Side-chain variation in an antibody Fv directed at a deaminase

The target was a deaminase from Acidimicrobiia, with this sequence: MAAPVGPYTPAVRAGPWLVCSGQVGITPGDTPVLAEGLDAQVRQAMANVAALLEGQGLGWRDVVKATVFLADIADYVAFNEVYVEALGDHRPARSVVAVAGLPLGALVEIEVWAYSGADTGG

The starting binder was an antibody Fv with these heavy and light chains: VH: QVQLQESGAGLVKPSETLSLTCGVAGGSIGIYLWSWIRQPPGKGLEWIGEISAKGRTYYNPSLKSRVTISVDTSKSQFSLKLSSVTAADTAVYYCARLDLITQGYMAYAYWGQGTLVTVSS VL: DIQMTQSPSILSASVGDRVTITCRASQSISDGLAWYQQKPGKAPTLVIYDATNLQSGVPSRFSGTESGTEFTLTISSLQPDDFATYYCQQLFKRPLTFGQGTKLEIK

Backbone model:
Amino acid sequence: MAAPVGPYTPAVRAGPWLVCSGQVGITPGDTPVLAEGLDAQVRQAMANVAALLEGQGLGWRDVVKATVFLADIADYVAFNEVYVEALGDHRPARSVVAVAGLPLGALVEIEVWAYSGADTGG
Amino acid sequence: QVQLQESGAGLVKPSETLSLTCGVAGGSIGIYLWSWIRQPPGKGLEWIGEISAKGRTYYNPSLKSRVTISVDTSKSQFSLKLSSVTAADTAVYYCARLDLITQGYMAYAYWGQGTLVTVSS
Amino acid sequence: DIQMTQSPSILSASVGDRVTITCRASQSISDGLAWYQQKPGKAPTLVIYDATNLQSGVPSRFSGTESGTEFTLTISSLQPDDFATYYCQQLFKRPLTFGQGTKLEIK
């Protein structure tokens, strides 16, 4: 993942936990931009989370808690559609809330906690 | 505790615009999705569309060209306009709040009592 | 659009019967299904949300199950108050479509 652009660390190890900064749907590459539209931003945000996890030898199946921030509650149904497609039958604990605004004018931001133990999620 | 009440004309002439208002009492418009759903006499329920407090709308594609849903947060109201009506638009019209009861999927836990609108040719 | 097909259209039963109403989705909808009860002249009322969760205030004789794209509403011992029309609705993808309804009548 790209280096942080502000006063934070993208992922922090605390014992067996990996605590990740929230991810918005910024595309990778030489000229990163927000993906266009809710579906693409959710997919990109989830991919950015996956990249943070992979840097520590983990994946989405190791996620125990996800916190999702939406710019508008009207996107809840569409968010779920993409999220369920990406996660299949994996169901981490989850909170979804609508907020007044997100960085860069993003439509979605996803924050996760992952557990690096052998029996995560069962 | 939250109560929804439909109001508007019960009789509309063909080719004119159906116009309804849903008043919301005992709660805030601010964080929910608000919907219109209709039921022709003796028939099933049809989802018309929804609006957020920020004015974001989503309409049933079958009605999209004729439907406008709007919200007035200062009056705790949202409204439906359906243009170019025909006899097929005769139905009981419900307003409803789309709720997130748990962190799963949404559902309609709160409904208005419904109002019959007849399109008479 | 996701089509929701209910069966049967009409179900005749007696008080005390166990009844099952079925709803099939035209594609996967995960757990995004609700069941509603509607009595004549009244608005629908929520019975089940998230396919299997009982709404507050609904009697425990109501239950929901899910298997793939097939969903059921079961009433374990039918009471007089349960004679009504029942609708399923998918909440997975807009437009948020309803089944055509099942009328539960006294035999």

None of these binders was made or assayed, and all structures and binding effects are predictions. Residues are numbered sequentially along each chain, not by an antibody scheme, and binder residues are marked heavy or light.

The site centred on a helical stretch of the target from Ile73 to Val84. Its nonpolar surface included Ile73, Ala74, Tyr76 and Val77, flanked by the acidic Asp72, Asp75 and Glu81, with a strand at Arg94 to Val96 nearby. The heavy chain met the start of this stretch and the strand, while the light chain lay against Val77 and Glu81. Each step made one edit to the current lead, initially the starting binder.

The first step was heavy Lys54Thr, in CDR-H2. The lysine had rested against target Asp72 and hydrogen-bonded to the backbone of Ala71 and Val99. The edit appeared to leave predicted affinity far lower. No reliable bound arrangement emerged, but threonine was probably too short to reach those backbone groups, and it offered no positive charge beside the aspartate.

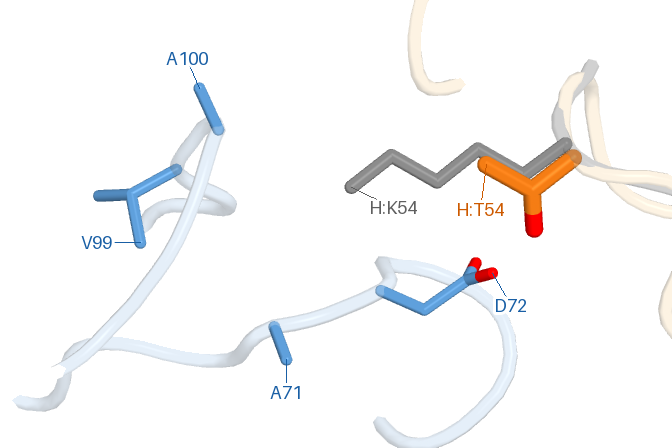
Heavy Lys54Thr is laid onto the earlier design's pose, with the old side chain gray, the new one orange, and target Ala71, Asp72, Val99 and Ala100 blue. Here and below, any dashes link polar atoms that lie close in one sampled model; the text goes by what most predictions agree on, which may be fewer bonds.

Light Leu91Gly removed a CDR-L3 side chain that had only grazed target Val77. The variant was predicted to bind much less well, and could not be placed with confidence. So slight a contact hardly explained the loss. The leucine may have supported the neighbouring loops, which a flexible glycine could not do.

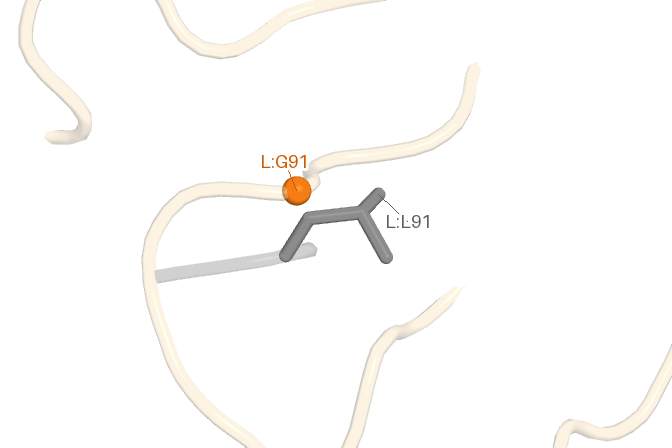
Light Leu91Gly is shown with no target residue near enough to draw.

Heavy Ser52Asp replaced a CDR-H2 hydroxyl that had hydrogen-bonded to target Asp72. Computed affinity was sharply reduced, and the geometry of the complex became uncertain. The likely cause was a carboxylate set against another carboxylate, exchanging a hydrogen bond for repulsion.

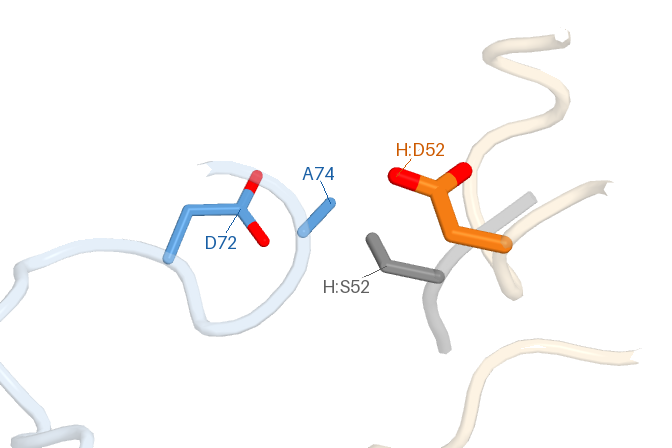
Heavy Ser52Asp is shown beside target Asp72 and Ala74.

In CDR-H3, heavy Tyr105Ile changed a residue that had lain against target Asn80. This seemed to leave modelled affinity lower. The new contacts could not be assigned, though a branched aliphatic group may have been a poor substitute for a flat ring beside the asparagine amide.

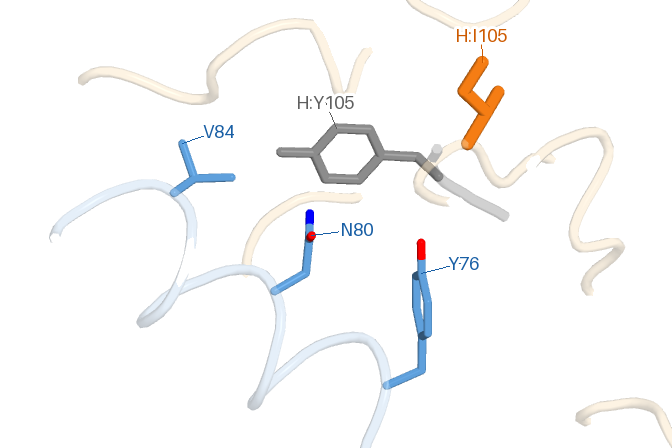
Heavy Tyr105Ile is shown with target Tyr76, Asn80 and Val84.

Heavy Ile31Gly removed a CDR-H1 side chain in marginal contact with target Ile73. The variant was predicted to bind better and became the current lead. The glycine still only brushed Ile73, and a hydrogen bond from light Ser30 to target Arg91 disappeared. The contacts did not account for the gain; possibly the loop settled more easily with glycine.

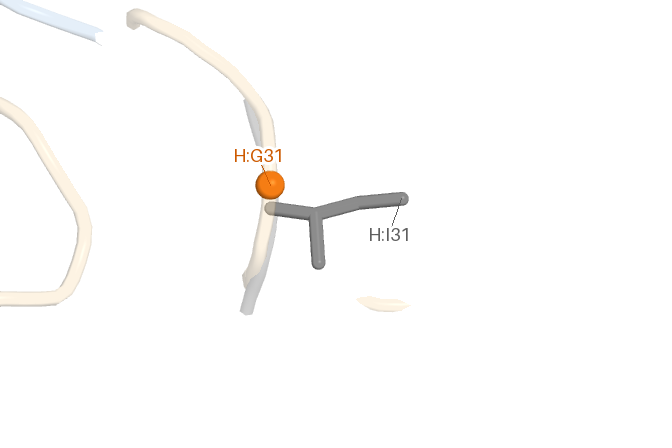
Heavy Ile31Gly is shown without target residues, none being close enough.

Heavy Met106Glu altered a CDR-H3 residue that, in the new lead, nestled against target Ile73 and Tyr76. Expected affinity fell steeply, and no dependable model of the complex resulted. Burying a charge against these largely nonpolar side chains would presumably have stripped it of water without compensation.

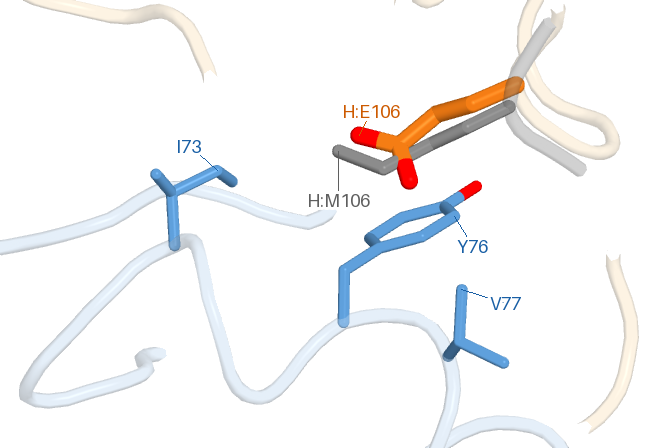
Heavy Met106Glu is shown with target Ile73, Tyr76 and Val77.

Light Phe92Leu exchanged a CDR-L3 ring that had leaned on target Glu81. The edit appeared to lower predicted affinity. Yet leucine touched both Glu81 and Val84, and the bond from light Ser30 to target Arg91 returned. These added contacts left the loss unexplained, although the broad aromatic face may have fitted the helix more closely.

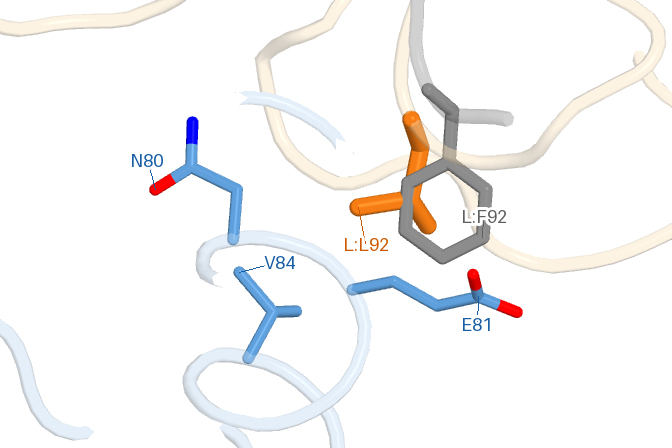
Light Phe92Leu is shown against target Asn80, Glu81 and Val84.

Heavy Leu33Val shortened a CDR-H1 side chain seated on target Ile73 and Ala74. The variant bound better in the prediction and became the current lead, retaining heavy Gly31. Valine kept both contacts, while heavy Met106 lost its contact with Ile73. The smaller, less flexible side chain probably covered the same patch with less crowding.

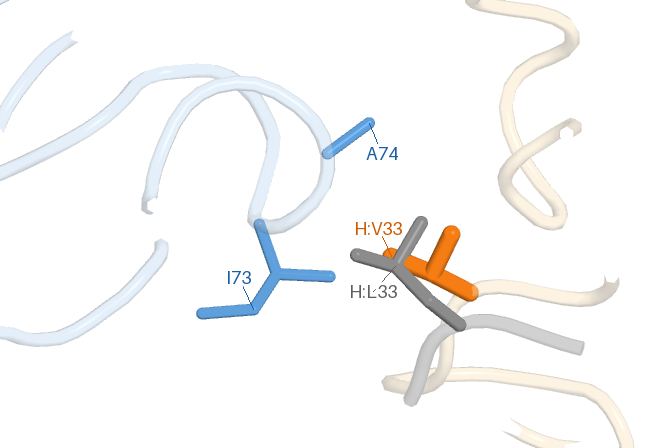
Heavy Leu33Val is shown against target Ile73 and Ala74.

Heavy Tyr105Arg returned to the ring beside target Asn80. Computed affinity was reduced. Arginine found no lasting partner on the target, and heavy Gln103 lost its hydrogen bonds to target Tyr76, Arg94 and Val96. As with isoleucine, the missing ring seemed the likeliest cause, and the acidity of the wider site did not make a positive charge useful here.

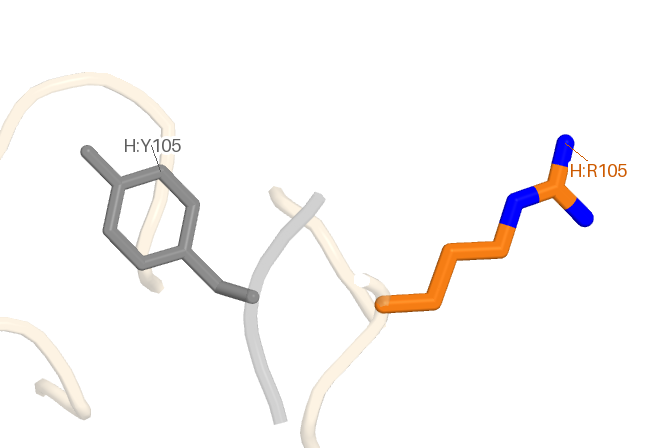
Heavy Tyr105Arg is shown with the old binder laid onto the new pose and no target residue within drawing range.

Light Lys93Val replaced a CDR-L3 lysine that had both lain along target Glu81 and formed a salt bridge with it. Modelled affinity appeared lower afterwards. Valine still touched the glutamate but could not pair with its charge, which suggested that the salt bridge had contributed beyond simple packing.

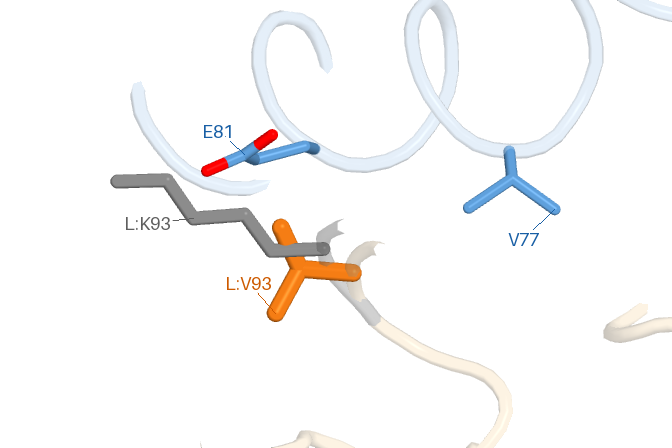
Light Lys93Val is shown with target Val77 and Glu81.

Heavy Leu100Val trimmed a CDR-H3 residue in contact with target Tyr76. The variant was predicted to bind about as well, and the current lead kept its leucine. Valine maintained the contact, so either aliphatic group apparently served. Heavy Met106 regained target Ile73, perhaps offsetting the loss of the heavy Gln103 bonds to target Tyr76, Arg94 and Val96.

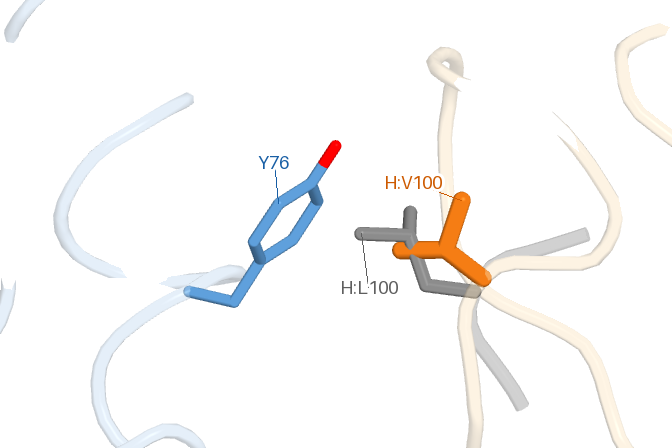
Heavy Leu100Val is shown beside target Tyr76.

Heavy Val33Phe put an aromatic ring where valine had met target Ile73 and Ala74. Predicted affinity was greatly reduced, with no trustworthy placement of the binder. The order of valine, then leucine, then phenylalanine suggested a tight space that penalized added bulk.

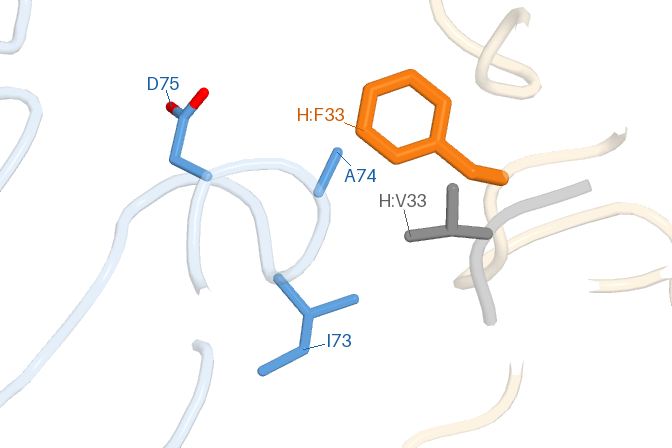
Heavy Val33Phe is shown with target Ile73, Ala74 and Asp75.

Heavy Tyr105Ala cut the side chain resting on target Asn80 back to a methyl group. This seemed to leave computed affinity lower. Alanine merely skimmed target Tyr76, and heavy Gln103 again lost its hydrogen bonds. With branched, charged and small replacements all ranked below it, tyrosine probably supplied both packing and support for the loop's shape.

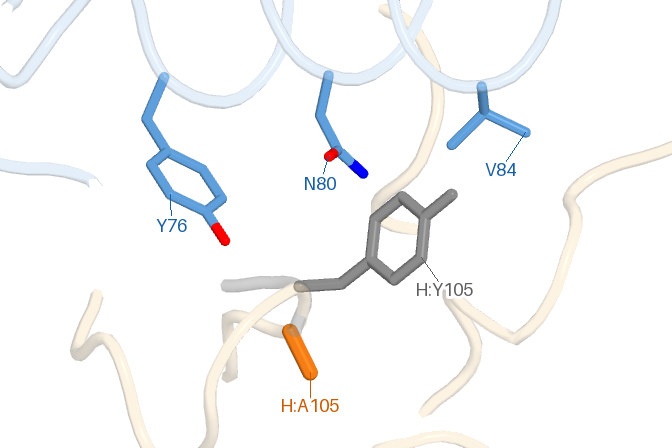
Heavy Tyr105Ala is shown with target Tyr76, Asn80 and Val84.

Heavy Gln103Leu changed the CDR-H3 residue whose backbone had hydrogen-bonded to target Tyr76 and Arg94, and whose side chain had bonded to the backbone of Val96. The variant was expected to bind less well. Only the backbone bond to Tyr76 survived. Without an amide, the side chain could not engage Val96, which likely loosened the loop's hold on the strand.

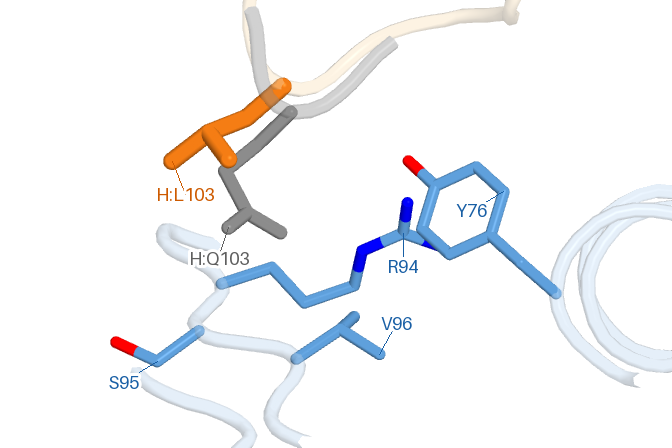
Heavy Gln103Leu is shown with target Tyr76, Arg94, Ser95 and Val96.

Light Arg94His replaced a CDR-L3 arginine that had hydrogen-bonded to the backbone of target Ala74. Predicted affinity improved, and the variant became the current lead. Histidine gave up that bond and settled against target Val77, while heavy Met106 recovered its contact with target Ile73. A compact ring may have suited this nonpolar surface better than a long, charged side chain.

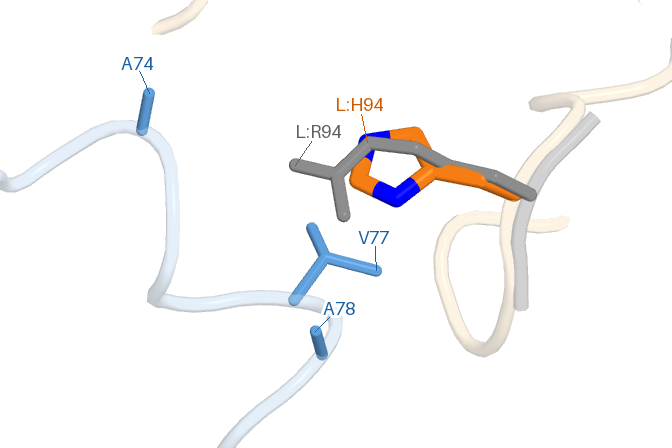
Light Arg94His is shown with target Ala74, Val77 and Ala78.

That lead was the best design of the series, combining heavy Ile31Gly, heavy Leu33Val and light Arg94His. It was predicted to bind far better than the starting binder, through a confidently modelled interface. Its chains were: VH: QVQLQESGAGLVKPSETLSLTCGVAGGSIGGYVWSWIRQPPGKGLEWIGEISAKGRTYYNPSLKSRVTISVDTSKSQFSLKLSSVTAADTAVYYCARLDLITQGYMAYAYWGQGTLVTVSS VL: DIQMTQSPSILSASVGDRVTITCRASQSISDGLAWYQQKPGKAPTLVIYDATNLQSGVPSRFSGTESGTEFTLTISSLQPDDFATYYCQQLFKHPLTFGQGTKLEIK

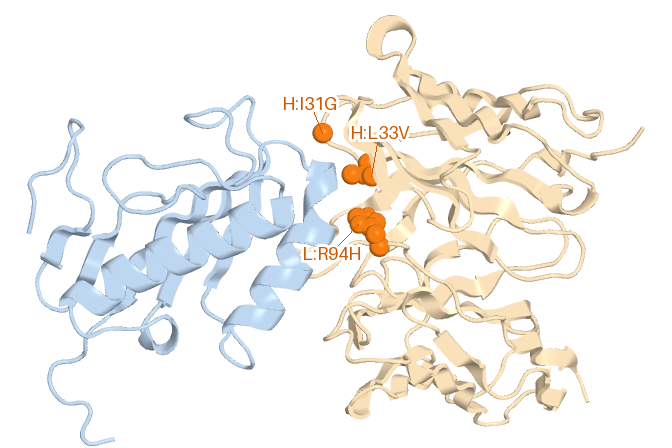
The whole final complex is shown with the target pale blue, the binder pale orange, and side chains differing from the start as orange spheres.

Taken together, the predictions favored closely fitted, uncharged side chains over the target's nonpolar patch: valine at heavy 33, leucine or valine at heavy 100, methionine at heavy 106 and histidine at light 94. They preferred aromatic rings at heavy 105 and light 92, against target Asn80 and Glu81. Where contact was marginal, they favored glycine at heavy 31 but leucine at light 91.

Around that patch, the predictions favored hydrogen-bond donors and positive charges facing the target's acids: heavy Ser52 and Lys54 at Asp72, and light Lys93 at Glu81. Heavy Gln103 tied CDR-H3 to the strand. In the final model, heavy Arg56 and Tyr58 also engaged target Asp75, and the heavy Gly104 backbone bonded to target Tyr76 and Asn80, though these positions were never varied. The changes most strongly disfavored were a negative charge at heavy 52 or 106, a bulky ring at heavy 33, a short neutral residue at heavy 54 and removal of the side chain at light 91.